# Shaping a minibinder against a plant ALIX V domain

The target is an ALIX V-shaped domain-containing protein from rosids, and the sequence used here may be just one domain of it. The binding site is almost entirely helical, with leucines, isoleucines and aromatic rings set among charged side chains.

Target sequence: MSILDRRPIESALPTLARPIMSLDANEDAIVGALKQSLRQLETLGAQRAGLEDMLKEMKRKDDILPKLMTSTGSYEDLFKKELSKYDPICEDIAQNIEAQEQLLMQIQNC

The binder is an 80-residue protein with three helices.

Starting binder: MSEIAEEALENLRDFVDTASDKLEELADSLKPEEGSGTSPEEVLIKAAEFFNELIETIIEIIEENDPPLPELFKEIIEML

Modelled complex:
């Protein structure tokens, strides 16, 4: 055992030292980060598919005709109210797409 | 950001804004202050159909512009 076996030898044994955090260890960290990013992409896609299903379900349950036939107020207000029910879901979908694009850009820069 | 994804988001937001304008026009057409038996059930049925078509168009735009993950990415994820 000697001082040479510690830090000063990194230049003499470049393939092993700091190398303990070496290219192989750095590659493992990069691969791990890539795996996490790819799983995040998969999650975003699944979440977006669920949001799209929510839109279809809302449309299937939404029936504006009875509301039009019993309306005593402004038709414009009724249409705006009924359309606005879709706004939060559509905005969530847009934000999901933006998140996916940002993540894809991050992966490409790796 | 890819031009395709950016265009898809812009198309969605533009159509939602347009849908609001089209519904305002529809509402104006349903206010025939004529009031003389001129809002028959058939007119309101057509208005409801038009509203439903606008919602269907929003859904179609979202589905047609959905940027899915490439199958290569899915295969890579499964291998990990």
């Amino acid at each position: 055992m000697s001082i040479l076996d510690r830090r000063p030898i990194e230049s003499a044994l470049p393939t092993l030292a700091r190398p303990i955090m070496s290219l192989d260890a750095n590659e493992d960290a990069i691969v791990g980060a890539l795996k996490q990013s790819l799983r995040q992409l998969e999650t975003l896609g699944a979440q977006r598919a669920g949001l799209e299903d929510m839109l279809k379900e809302m449309k299937r349950k939404d029936d504006i005709l009875p509301k039009l036939m019993t309306s005593t107020g402004s038709y414009e207000d009724l249409f705006k109210k009924e359309l606005s029910k879709y706004d939060p879901i559509c905005e969530d979908i847009a934000q999901n797409i933006e998140a996916q694009e940002q993540l894809l850009m991050q992966i490409q820069n790796c | 950001m890819s031009e395709i994804a950016e265009e898809a988001l812009e198309n969605l937001r533009d159509f939602v804004d347009t849908a609001s304008d089209k519904l305002e026009e529809l509402a104006d057409s349903l206010k025939p202050e004529e009031g003389s038996g001129t809002s028959p059930e058939e007119v309101l049925i057509k208005a409801a159909e038009f509203f439903n078509e606008l919602i269907e168009t929003i859904i179609e735009i979202i589905e047609e512009n959905d940027p899915p993950l490439p199958e290569l990415f899915k295969e890579i994820i499964e291998m990990l």

All structures and binding effects here are model predictions, not experimental findings. Mutations are always in the binder. Each mutant is built on and compared with the best design so far, and its mutations are dropped unless it improves on that design.

## Around the target's Phe79

What does Ala47→Val do? This helix 2 alanine only grazes the target's Leu68 and Phe79.

Result: Predicted binding is greatly reduced. Valine rests against both residues, but binder helix 1 loses contacts with the target's Ile97, Glu98 and Glu101. The branched side chain may wedge the binder out of its wider fit.

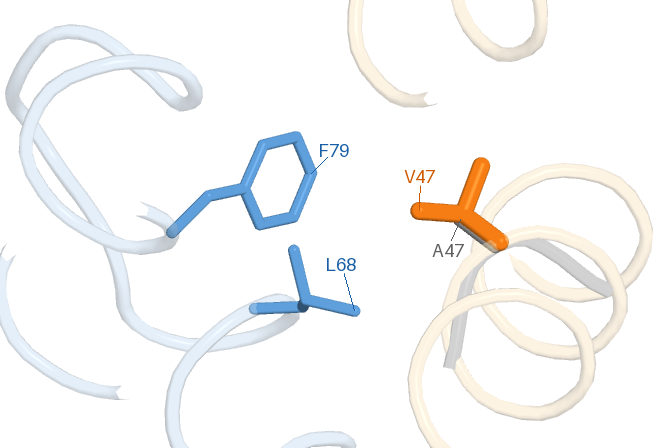
Ala47→Val beside target Leu68 and Phe79, with the old side chain gray, the new one orange and target residues blue. Throughout, dashed lines are the polar contacts of just the one model drawn; the description keeps to bonds found in a majority of the models.

How does Leu23→Thr + Glu56→Trp fare? Leu23, in helix 1, lies against the target's Phe79 and Leu83, while Glu56, in helix 2, forms a salt bridge with target Lys59.

Result: The pair is predicted to weaken binding sharply. Threonine keeps only Phe79, and tryptophan lies along the target's Lys56, Lys59 and Arg60. A bulky neutral ring may suit that positive patch less well than an acid, though either mutation could be responsible.

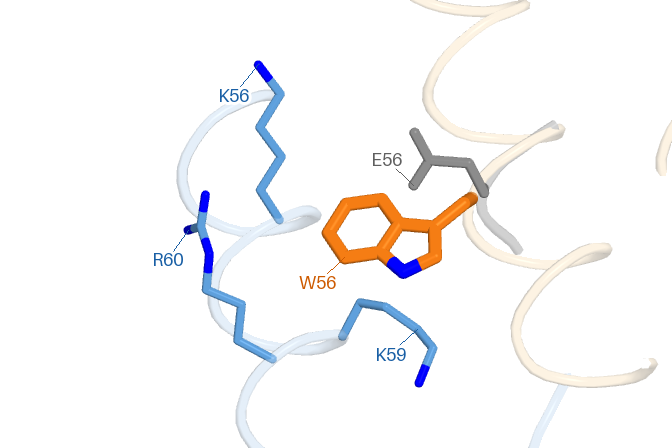
Glu56→Trp with target Lys56, Lys59 and Arg60.

## Helix 1 and the loop after helix 2

What happens with Leu9→Phe + Leu69→Lys? Leu9, in helix 1, nestles among the target's Ala94, Ile97 and Glu98. Leu69, in the loop, touches target Leu41.

Result: The combination is computed to be unfavorable. Of those partners, phenylalanine keeps only Ala94, while lysine leaves Leu41 and just brushes target Glu52. Both positions give up hydrophobic contact, so both may contribute.

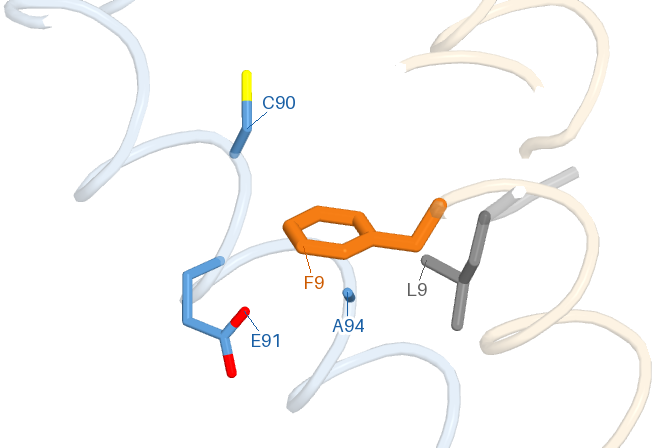
Leu9→Phe with target Cys90, Glu91 and Ala94, the old binder overlaid on the new pose.

And Leu69→Gln alone, at that same contact with target Leu41?

Result: Predicted binding falls steeply. Glutamine finds no lasting partner, the binder shifts, and helix 1 loses contacts at the target's Ile97, Glu98 and Glu101. The leucine probably serves as a hydrophobic anchor that a polar amide cannot replace.

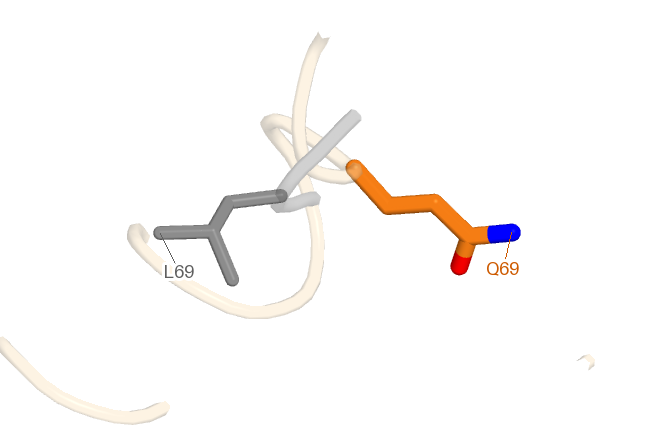
Leu69→Gln, with the old binder overlaid on the new pose.

## Along helices 1 and 2

What comes of Ser2→Tyr + Phe51→Val? Ser2, at the binder's tip, lightly touches target Glu101. Phe51, in helix 2, sits among the target's Ile64, Phe79, Glu82 and Leu83.

Result: This mutant is computed to be highly unfavorable, and the model cannot place it on the target with confidence. Removing a large ring from a mostly hydrophobic pocket is the likelier cause, but the tyrosine cannot be ruled out.

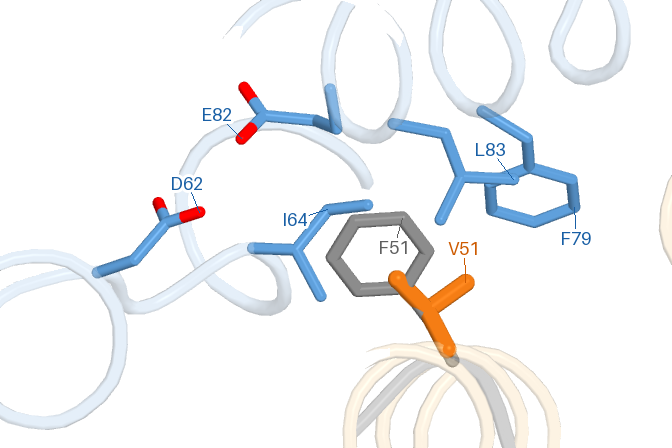
Phe51→Val with target Asp62, Ile64, Phe79, Glu82 and Leu83.

How about Asn52→Thr + Glu63→Gln, both in helix 2? Asn52 skims target Lys59, and Glu63 makes a salt bridge with target Lys56.

Result: Predicted binding is reduced. Threonine still skims Lys59, while glutamine has only faint contact with the target's Glu52 and Lys56. The lost charge pair is a plausible explanation, although its effect is not isolated.

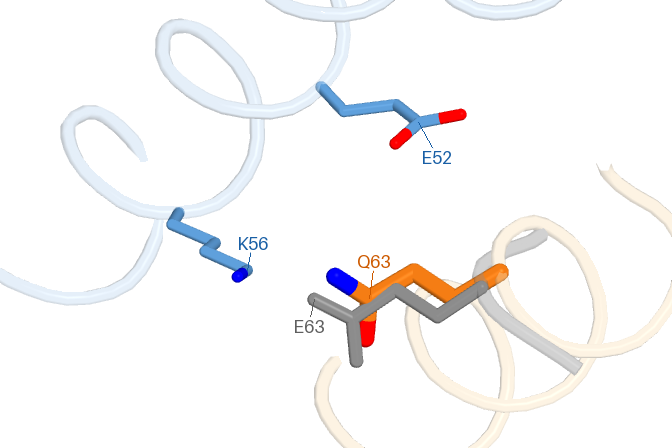
Glu63→Gln with target Glu52 and Lys56.

What about Ser2→His + Ala27→Glu? Ser2 is at the fringe near target Glu101, whereas Ala27, in helix 1, fits against the target's Tyr75, Glu76 and Phe79.

Result: A large drop in binding is predicted. His2 makes a backbone hydrogen bond with Glu101, but Glu27 loses the alanine's close fit and puts a negative charge beside target Glu76. Repulsion there may outweigh any gain at the tip.

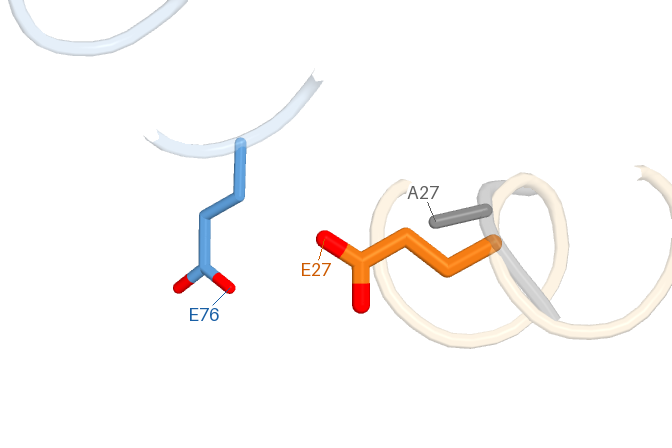
Ala27→Glu with target Glu76, the old binder overlaid on the new pose.

## The edges of the interface

What is the effect of Glu41→Ser + Phe73→Lys? Glu41, in helix 2, leans on target Met69, and Phe73, in helix 3, on target Leu104.

Result: The pair is predicted to weaken binding. Serine hardly reaches Met69. Lysine trades Leu104 for the target's Leu38 and Glu42, forming a salt bridge with the latter. An exposed charge pair may not repay the packing lost at the two positions.

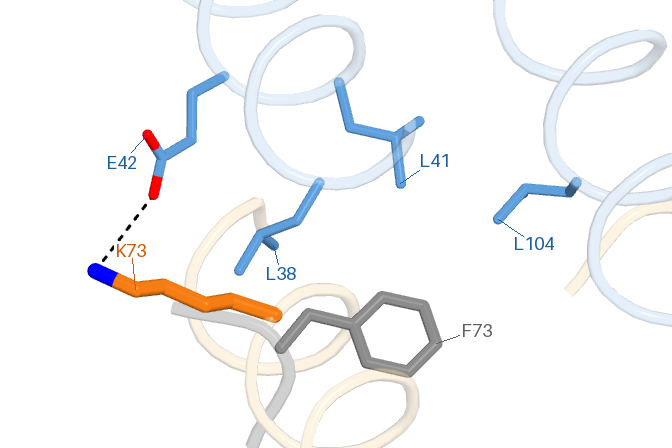
Phe73→Lys with target Leu38, Leu41, Glu42 and Leu104.

What does the charge reversal Lys31→Glu do? This loop lysine has no consistent partner on the target.

Result: Predicted binding is essentially unchanged. Glutamate only brushes the target's Ser74 and Tyr75, so the position probably faces too much solvent for its charge to matter.

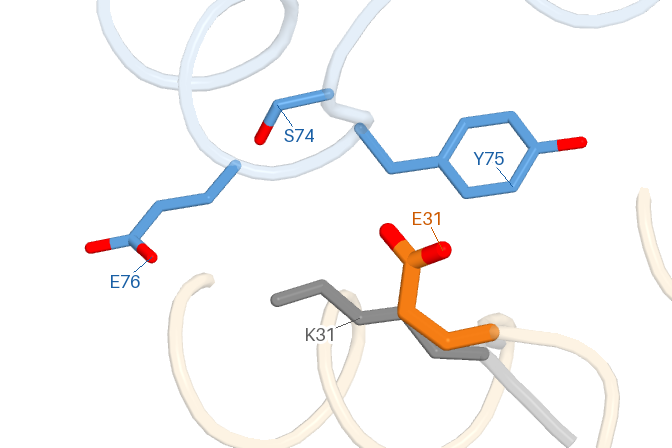
Lys31→Glu with target Ser74, Tyr75 and Glu76.

## Helix 2 and its adjoining loop

How does Ile45→Gln + Pro67→Lys turn out? Ile45, in helix 2, touches target Leu65. Pro67, in the loop, sits against the target's Arg48 and Ile97 and makes a backbone hydrogen bond with target Gln100.

Result: Predicted binding is much reduced. Glutamine is left with a glancing contact at Leu65, and lysine holds on to none of the proline's partners. Two nonpolar contacts give way together, so their shares cannot be separated.

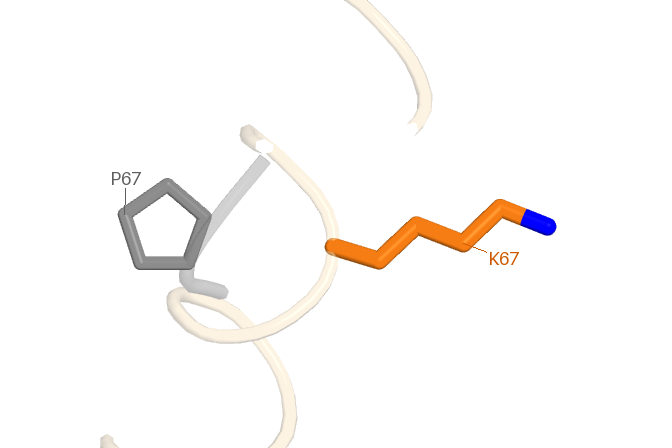
Pro67→Lys, with the old binder overlaid on the new pose.

What happens with Ala48→Lys? This helix 2 alanine lies directly against target Leu65.

Result: The mutation is computed to be strongly unfavorable. Lysine gains a salt bridge with target Asp63 and contacts the target's Ile64 and Leu65, yet helix 1 loses contacts with target Leu83, Ile97 and Glu98. As at position 47, a larger side chain seems to improve local contact at the expense of the overall fit.

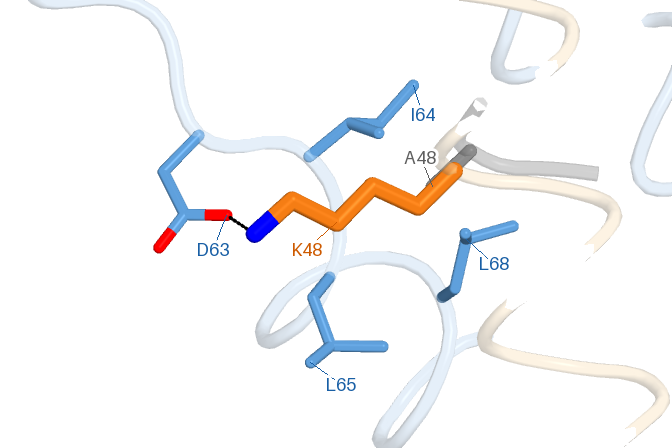
Ala48→Lys with target Asp63, Ile64, Leu65 and Leu68.

What about Glu63→Gln + Leu69→Ala? The original residues supply the salt bridge to target Lys56 and the contact with target Leu41.

Result: These mutations are predicted to weaken binding severely. Glutamine again only grazes the target's Glu52 and Lys56, and alanine has no stable contact. With the other position 69 variants, this suggests a need for both reach and hydrophobicity, though the lost salt bridge may add to the cost.

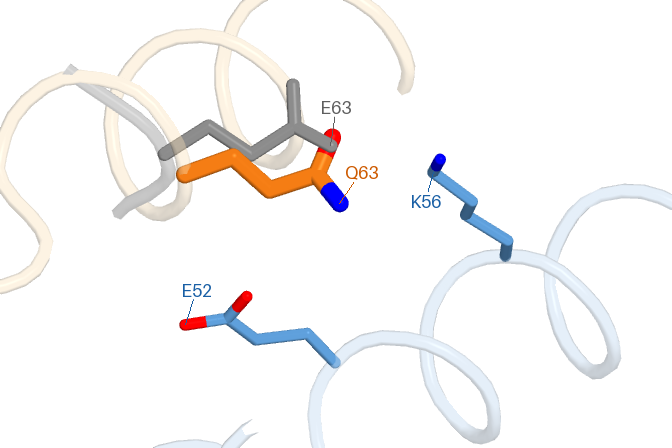
Glu63→Gln with target Glu52 and Lys56.

What does Pro67→Ser do by itself, where the proline meets the target's Arg48, Ile97 and Gln100?

Result: Predicted binding drops sharply. Serine keeps none of these contacts, and helix 1 loses some at the target's Phe79, Leu83 and Glu98. Since lysine also disengages here, the proline ring probably both fills the site and holds the loop in shape.

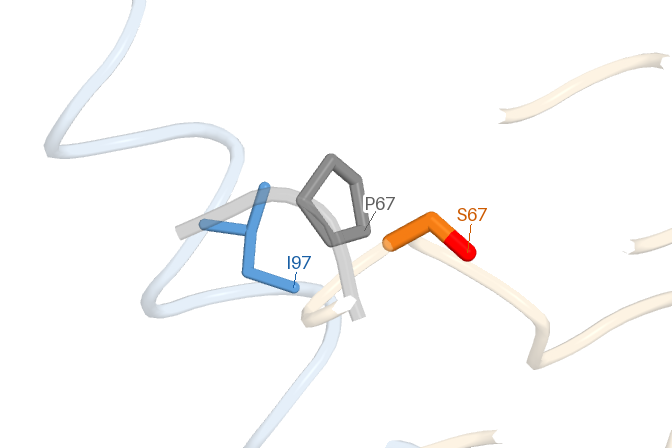
Pro67→Ser with target Ile97, the old binder overlaid on the new pose.

## The faces of the three helices

How does Ile77→His fare? This helix 3 isoleucine rests on target Leu38.

Result: The change is computed to be unfavorable. Histidine still touches Leu38, so the contacts alone do not explain the outcome. Its more polar ring may simply be a poorer partner for leucine.

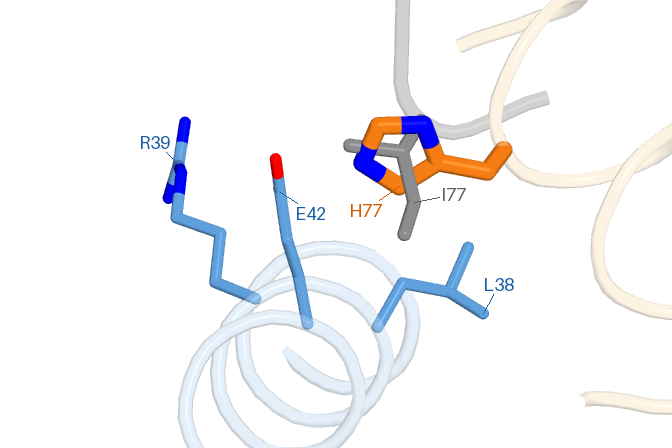
Ile77→His with target Leu38, Arg39 and Glu42.

What comes of Ile58→Leu + Ile76→Ala? Ile58, in helix 2, only just reaches the target's Leu83 and Cys90. Ile76, in helix 3, lies against target Leu38.

Result: Predicted binding is improved, and both mutations are carried forward. Leu58 settles against Cys90, and Ala76 retains Leu38. Binder Leu69 also gains target Gln100, while binder Phe73 gains target Leu41 and Ile107. Reshaping one side chain and trimming another may let the helices seat better, but neither can be credited alone.

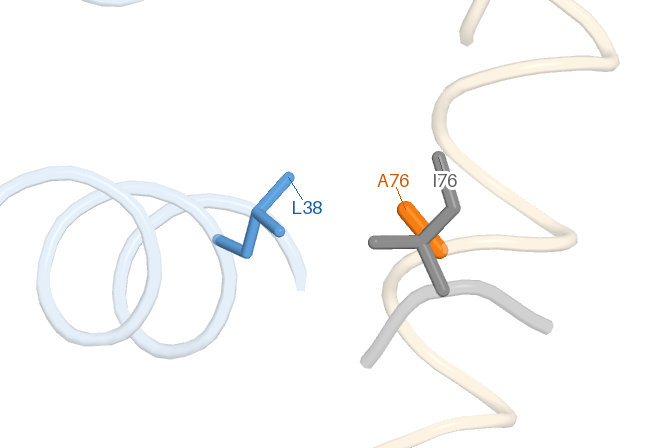
Ile76→Ala with target Leu38.

On this new background, what does Leu23→Ala do? The helix 1 leucine touches the target's Phe79 and Leu83.

Result: The mutation is predicted to strengthen binding, and it is kept. Alanine contacts the target's Phe79 and Lys80. Binder Leu12 gains target Cys90, Ile93 and Ala94, although binder Ala27 loses Phe79 and binder Phe73 loses Leu41. A smaller side chain may let helix 1 lie closer. The earlier threonine was also smaller, but it is polar and branched, and it came paired with Glu56→Trp.

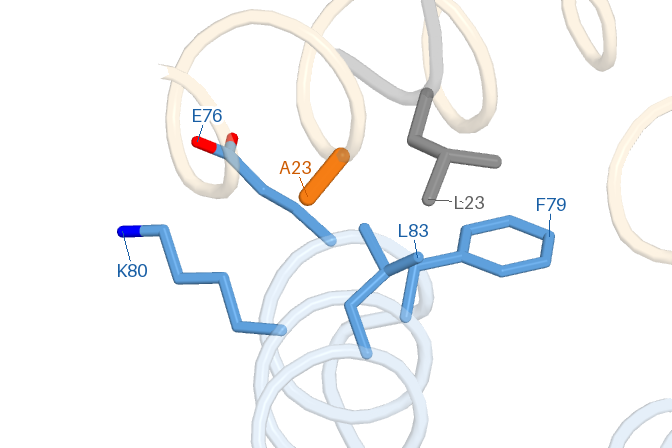
Leu23→Ala with target Glu76, Phe79, Lys80 and Leu83.

What is the effect of Leu30→Ile + Leu44→Phe? Leu30, in helix 1, meets the target's Tyr75 and Phe79. Leu44, in helix 2, meets target Leu68, Met69 and Tyr75.

Result: Predicted binding stays about level, so the pair is not kept. Both replacements have the same partners as before, suggesting that this patch accepts more than one hydrophobic shape.

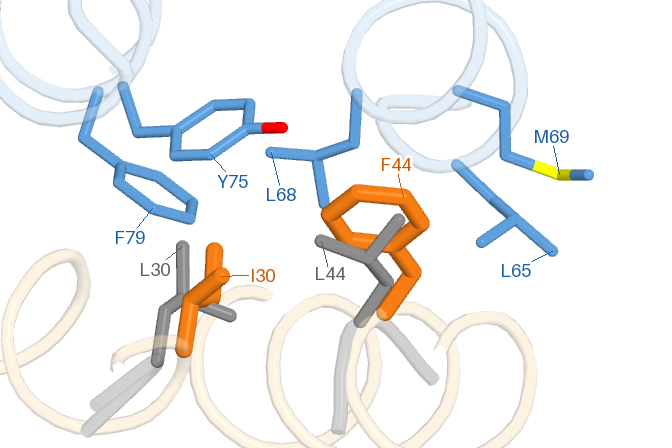
Leu30→Ile + Leu44→Phe with target Leu65, Leu68, Met69, Tyr75 and Phe79.

## The whole interface

The best design overall carries Leu23→Ala + Ile58→Leu + Ile76→Ala. Its predicted binding is greatly improved over the start, and its interface is modelled with confidence.

Final binder: MSEIAEEALENLRDFVDTASDKAEELADSLKPEEGSGTSPEEVLIKAAEFFNELIETLIEIIEENDPPLPELFKEAIEML

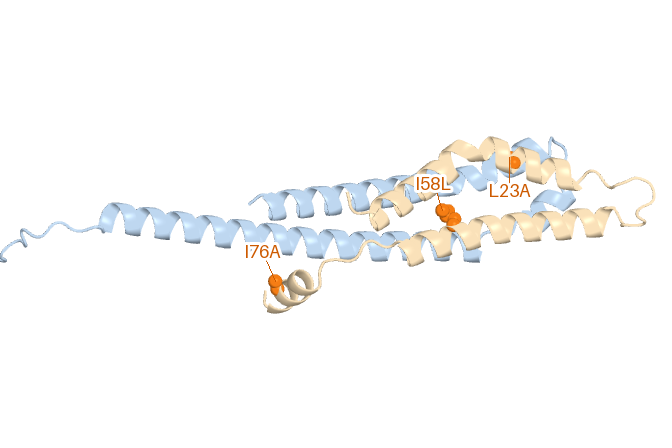
The final complex, with the target pale blue, the binder pale orange and the side chains changed from the start as orange spheres.

## What this target wants

The predictions favor a long, closely fitted hydrophobic face. The clearest anchors are binder Pro67, against target Arg48 and Ile97, and binder Leu69, against target Leu41. Binder Ile77 is preferred to histidine at target Leu38. Paired mutations suggest keeping binder Phe51 in the pocket by target Phe79, along with nonpolar side chains at binder positions 9, 45 and 73 and acids at 56 and 63, facing target Lys59 and Lys56.

Small side chains matter too. The predictions favor alanine at binder positions 23, 47 and 48, probably at 27, and at 76 together with Leu58. Binder positions 30 and 44 tolerate the hydrophobic swap tried, and 31 accepts either charge.

They argue against bulk where the helices lie close, polar replacements for the loop anchors, and probably an added acid beside target Glu76. A new salt bridge or local contact is not enough if the rest of the binder loses its fit.